Substitutions in a nanobody against a Streptomyces DUF6233 protein

The target is a DUF6233 domain-containing protein from Streptomyces: MRTRRLPGRPPQPAPGWVVRPAPERRGRTVVHDAACRHAAGGGTELGTQEAMDALMRDGARACTDCDAAAVLVPALELGQGHG

The starting nanobody, numbered sequentially along its chain, is: QVQLQESGGGLVAAGGSLRLSCAASGNISSRSFIGWYRQAPGKERELVASILSERTTDYADSVKGRFTISRDNAKNTVYLAMASLKPEDTAVYYCAASRYYIGGFYGYTEDDWDYWGQGTQVTVSS

This is the structural model for those sequences.
């Protein structure tokens, strides 16, 4: 569905992902969406494919307090085992 | 402040069925990753089932085909339906919640869980 209105201000960059160490879990990394309050301490910005690679190949976890788990986990399940 | 409350434990004969409930309140959202652990006397806690969503569930090999985890988001409650119960299923069952999901069932350690319930006893008599 197309919208009939443009935003009243420049759009924010599309939500990206941030991977960072879990401060409470040594040796673990966590992917957050870029706006996640748990990522306010900084981290490495990722595009969606890089974030999925981190979850699949690098053992990163996905935050459930933001959209990371809700968006990326279903995407991994749809894209991985069938091609 | 954040609470997980298990219920539904009890005594049941071998071959019987039981359904555990884990009601979540406080900061635990319906999107949280939830696991059921059990701890038999003299053993370490072991993860037996996990759920992120109805399409993303997993089980320990020892309970596959007998246990089913499910979630009612409207009630913010996770269930563990246990069938074909055996004496070796006797344990205290705990639910746990995490802010984080990983894909590997056996890759979780106790440090991965932010919140734990108090436990409910399941006793399966022979």
């Amino acid at each position: 569905m197309r919208t009939r209105r443009l935003p009243g201000r420049p759009p924010q960059p599309a939500p990206g992902w941030v991977v960072r160490p879990a401060p409470e879990r040594r040796g673990r990394t966590v992917v957050h969406d870029a706006a996640c309050r748990h990522a306010a301490g900084g981290g490495t910005e990722l595009g969606t494919q890089e974030a999925m690679d981190a979850l699949m190949r690098d053992g990163a976890r996905a935050c459930t307090d933001c959209d990371a788990a809700a968006v990326l986990v279903p995407a991994l399940e749809l894209g991985q085992g069938h091609g | 402040q954040v609470q997980l409350q298990e219920s539904g434990g009890g005594l049941v004969a071998a071959g019987g069925s039981l359904r555990l409930s884990c009601a979540a309140s406080g900061n635990i959202s319906s999107r949280s990753f939830i696991g059921w652990y059990r701890q038999a006397p003299g053993k370490e806690r072991e993860l037996v089932a996990s759920i992120l969503s109805e399409r993303t569930t997993d089980y320990a090999d020892s309970v596959k085909g007998r246990f089913t985890i499910s979630r009612d988001n409207a009630k913010n409650t996770v269930y563990l339906a246990m069938a074909s119960l055996k004496p070796e299923d006797t344990a205290v069952y705990y639910c746990a919640a995490s802010r984080y999901y990983i894909g590997g069932f056996y890759g979780y350690t106790e440090d991965d869980w932010d919140y734990w319930g108090q436990g409910t006893q399941v006793t399966v008599s022979s």

All structures and changes in binding described here are computational predictions, not experimental observations.

The first round tests W113E in CDR3 of the starting design, our initial reference, and predicted binding is much weaker. The tryptophan only grazes target R25, and the variant cannot be placed reliably on the target. So slight a contact does not explain the loss, though the large ring may help support the loop.

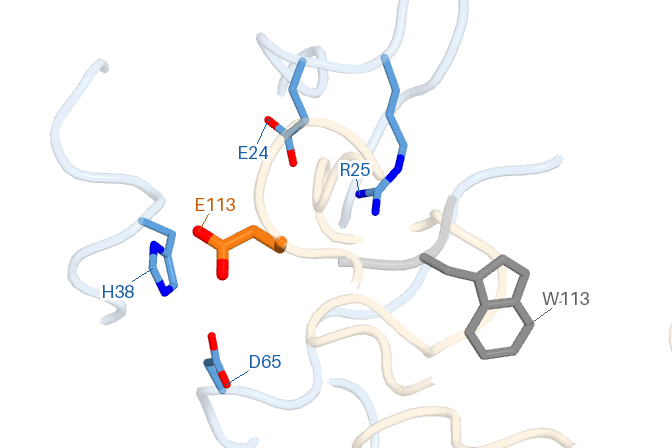
W113E overlaid on the reference pose near target E24, R25, H38 and D65, with the old side chain gray, the new one orange and target residues blue. Dashes in these pictures mark polar contacts in a single prediction; a bond that most other predictions lack is treated as absent in the text.

S98A, also in CDR3, is predicted to be deleterious. The serine makes only marginal contact with target T64, and removing its hydroxyl leaves the binding pose uncertain.

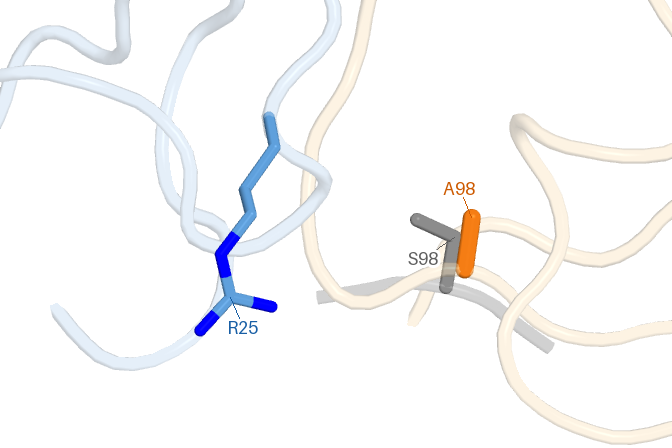
S98A, shown with target R25.

With S98G at the same position, predicted binding is far weaker, and again no dependable pose emerges. Both replacements lack the hydroxyl, and glycine also adds flexibility, so the serine may help set the shape of CDR3.

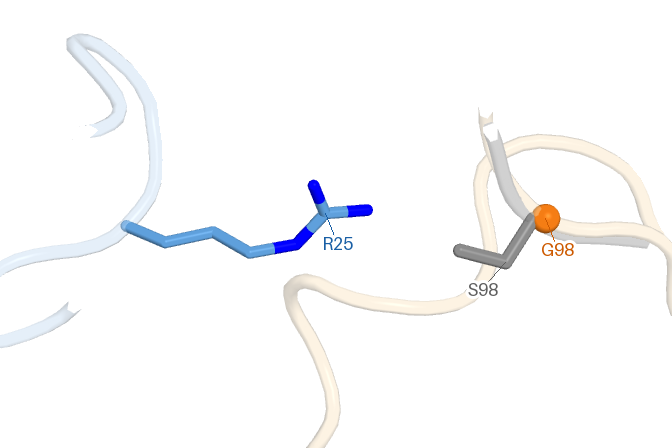
S98G overlaid on the reference pose, with target R25.

Y100F in CDR3 gives weaker predicted binding. The tyrosine lies against target E24, V30, R61 and C63 and hydrogen-bonds to E24. Phenylalanine lacks the hydroxyl for that bond, which may matter in this reference, although the variant's own contacts are uncertain.

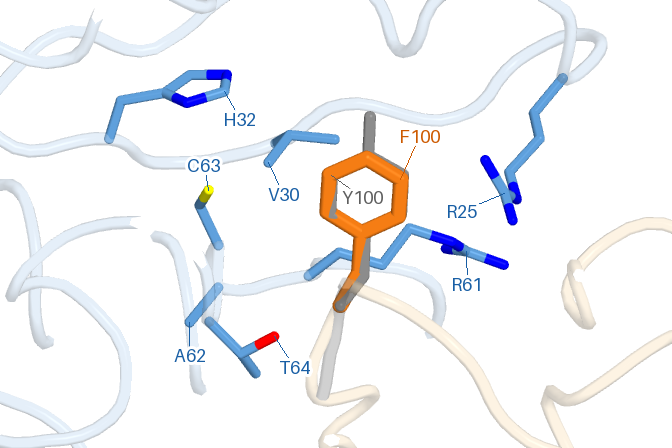
Y100F among target residues including V30, R61 and C63.

The pair R31Q/Y101I is predicted to be deleterious. In CDR1, R31 forms a salt bridge with target D67 and a hydrogen bond to the backbone of C66. In CDR3, Y101 rests on target V73 and pairs its backbone with that of A62. A charge and an aromatic ring disappear together and the pose is unresolved, so neither substitution can be blamed alone.

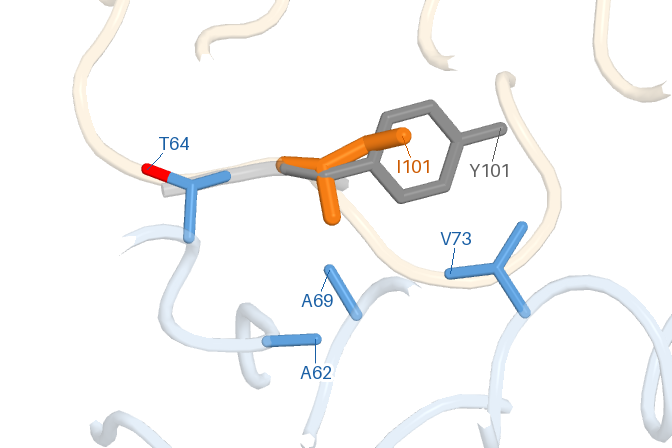
Y101I with target A62, T64, A69 and V73.

Predicted binding is weaker with S32L in CDR1. The serine just brushes target T64, and the leucine variant has no trustworthy pose. A bulky nonpolar group may be a poor fit beside this target loop.

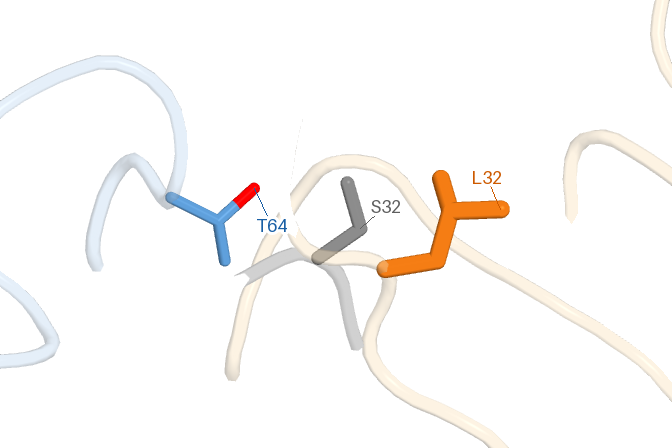
S32L beside target T64.

L52Y in CDR2 is predicted to be deleterious. The leucine sits against target A69 and V73, a nonpolar patch on a helix. The variant's placement is uncertain, but a longer, rigid ring plausibly fits there less well.

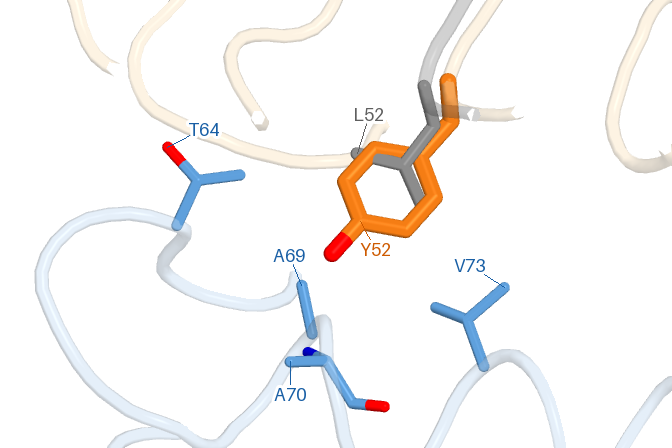
L52Y with target T64, A69, A70 and V73.

D58K in CDR2 is predicted to be beneficial. The aspartate has no consistent target contact, whereas the lysine forms a salt bridge with target E77. Reversing the charge thus gives an acidic helix residue a partner, which probably explains the gain. Elsewhere, binder D114 no longer sits close to the like-charged target E24. This variant becomes the reference.

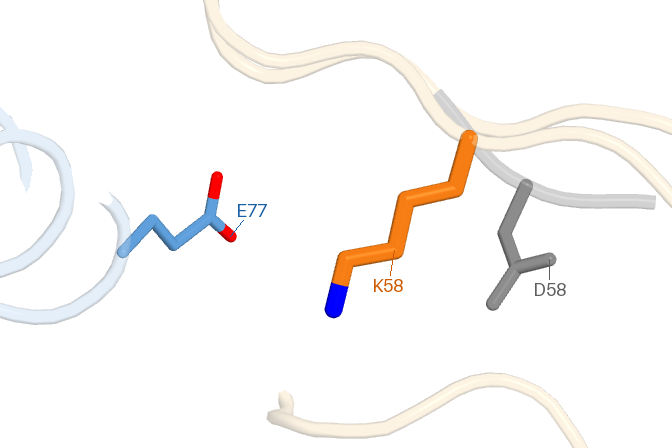
D58K and target E77.

With F33V/T56I, predicted binding is much stronger. Position 33 in CDR1 hardly contacts target T64 with either side chain. In CDR2, T56 only skims target V73, P74 and E77, while I56 packs against V73, E77 and L78. Binder R55 also settles against target L78 and binder Y101 against E77, though binder D111 loses a backbone hydrogen bond to target R25. Better nonpolar coverage of the helix is a plausible cause, but the two substitutions are not tested separately. Both are carried into the reference.

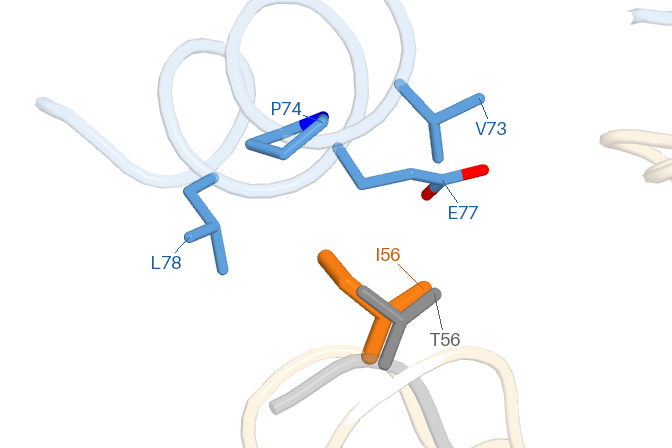
T56I with target V73, P74, E77 and L78.

R31I is predicted to be strongly deleterious, and its pose is unresolved. Isoleucine can supply neither the salt bridge to target D67 nor a side-chain hydrogen bond to the C66 backbone. Tested alone, it supports the idea that this site needs arginine's charge and hydrogen-bond donors.

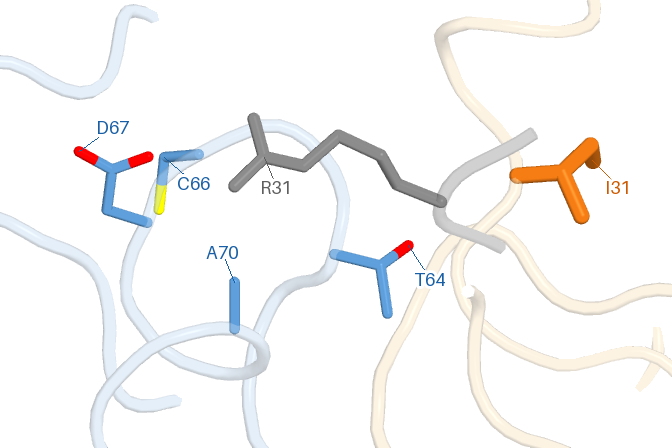
R31I overlaid on the reference pose, with target T64, C66, D67 and A70.

R99S in CDR3 makes predicted binding far weaker. Serine keeps the backbone hydrogen bonds that arginine makes with target T64. The variant even gains a backbone hydrogen bond from binder D111 and a salt bridge from binder D114, both to target R25. The contacts therefore leave this loss unexplained.

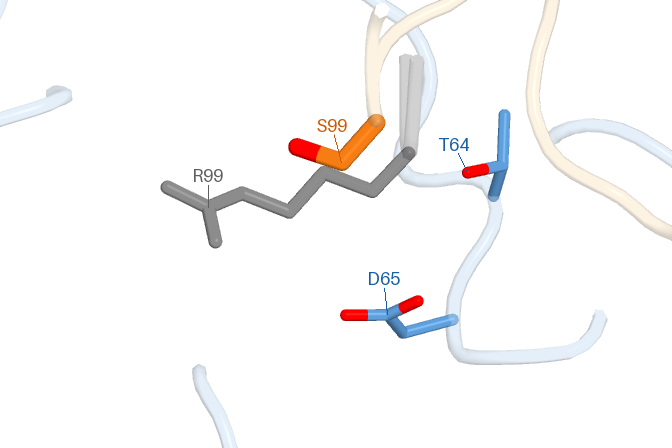
R99S beside target T64 and D65.

G103V in CDR3 is predicted to be beneficial. The glycine makes little more than a glancing contact with target E77, while valine packs against target L55 and M56. Adding a side chain appears to bury a hydrophobic patch that glycine could not cover. The reference now includes V103.

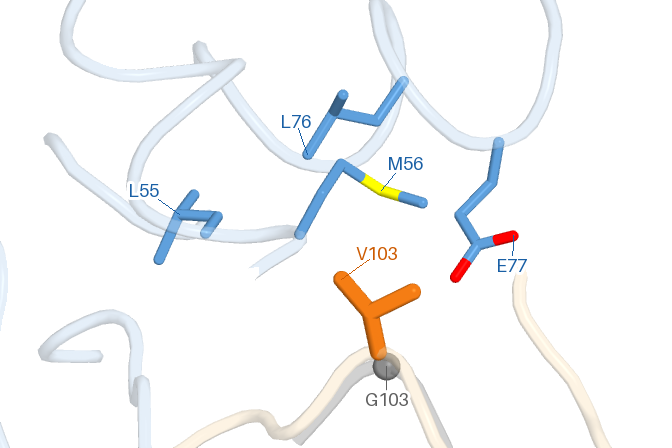
G103V with target L55, M56, L76 and E77.

For L52S/K58R, predicted binding is much weaker. R58 preserves the salt bridge to target E77, but S52 gives up leucine's packing on target A69 and V73. Binder R55 and I56 also lose their packing on target L78, while binder R31 gains contact with target T64. A looser fit of CDR2 on the helix is the likely cause, although the pairing prevents assigning it to L52S alone.

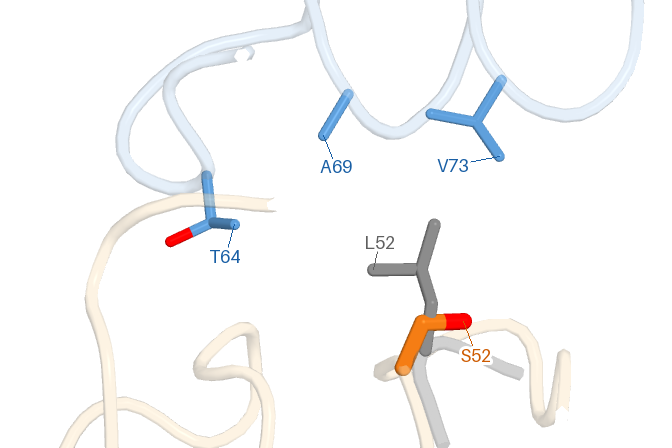
L52S with target T64, A69 and V73.

S32N is predicted to be neutral, so the reference keeps its serine. Asparagine turns a faint contact with target T64 into a hydrogen bond, which may only repay the cost of taking the polar groups out of water. Together with S32L, this suggests that the position tolerates polar residues better than a bulky hydrophobic one.

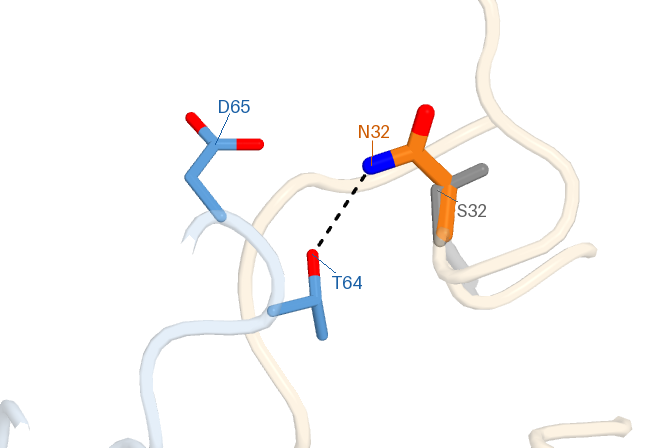
S32N beside target T64 and D65.

Y100I leaves predicted binding about the same and is not carried forward. By this stage the tyrosine packs against target V30 and R61 without its earlier bond to E24. Isoleucine keeps that packing and extends it to target R25 and A62. Binder R99 gains packing and a salt bridge with target D65, and binder D111 a salt bridge with target R26, with no net predicted benefit. The contrast with Y100F may reflect the changed reference, in which the hydroxyl seems to matter less.

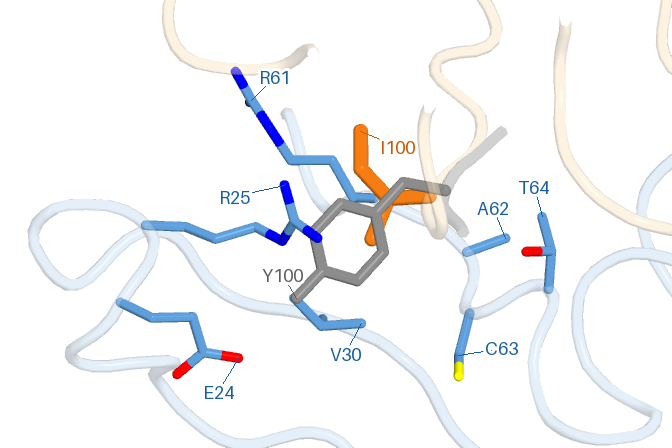
Y100I among target residues including R25, V30, R61 and A62.

D111I/D112Q in CDR3 is predicted to be highly deleterious. In the reference, D111 forms salt bridges with target R25 and R28, and D112 with target R28 and R61. Neither replacement is charged, and the variant has no reliable pose. This arginine cluster probably needs acidic partners, though the share of each aspartate is unknown.

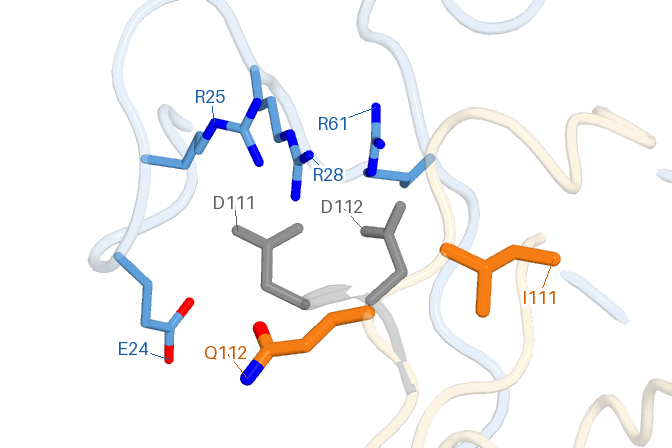
D111I/D112Q overlaid on the reference pose, with target E24, R25, R28 and R61.

Y101D gives far weaker predicted binding. Besides its backbone bond to target A62, the tyrosine now packs against V73 and E77 and hydrogen-bonds to E77. The variant's pose is uncertain, but aspartate is too short to replace the ring and brings negative charge toward an acidic helix. Like the earlier pair containing Y101I, this is consistent with a need for tyrosine's reach.

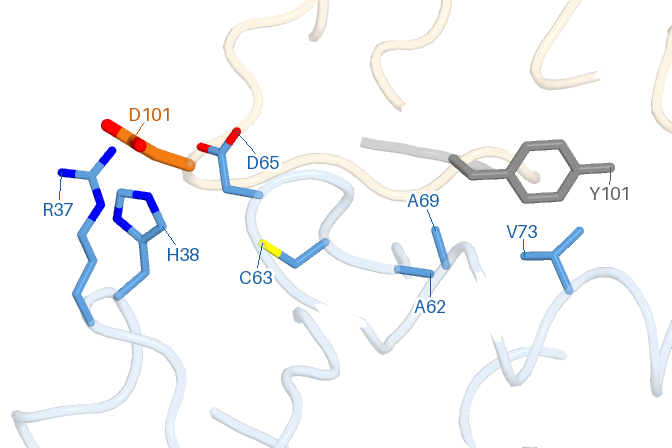
Y101D overlaid on the reference pose, with target residues including A62, D65, A69 and V73.

The best design overall carries F33V/T56I/D58K/G103V. Its interface is modelled with confidence, and its predicted binding is much stronger than that of the starting nanobody. Its sequence is: QVQLQESGGGLVAAGGSLRLSCAASGNISSRSVIGWYRQAPGKERELVASILSERITKYADSVKGRFTISRDNAKNTVYLAMASLKPEDTAVYYCAASRYYIVGFYGYTEDDWDYWGQGTQVTVSS

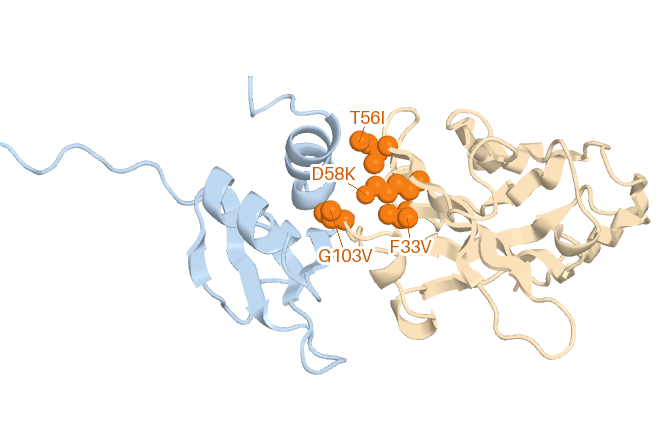
The final complex, with the target pale blue, the nanobody pale orange and the side chains that differ from the start as orange spheres.

Against this target, the predictions favor well-fitted nonpolar side chains on the helices: binder L52 on target A69 and V73, binder I56 (introduced together with V33) on target V73, E77 and L78, and binder V103 on target L55 and M56. Binder Y101 links the target strand at A62 to the helix at V73 and E77. Binder position 100 covers target V30 and R61, with tyrosine or isoleucine serving about equally in the improved design.

Around this packing, the predictions favor complementary charges: binder R31 facing target D67, binder K58 facing target E77, and binder D111 and D112 facing the cluster of target R25, R28 and R61. They also favor keeping binder S98, R99 and W113, whose importance the contacts do not explain.

The changes they disfavor are removing those charges, making binder position 52 much larger or smaller, putting a bulky hydrophobic residue at 32, and placing an acid at 101. Extra hydrogen bonds or salt bridges do not by themselves guarantee stronger predicted binding.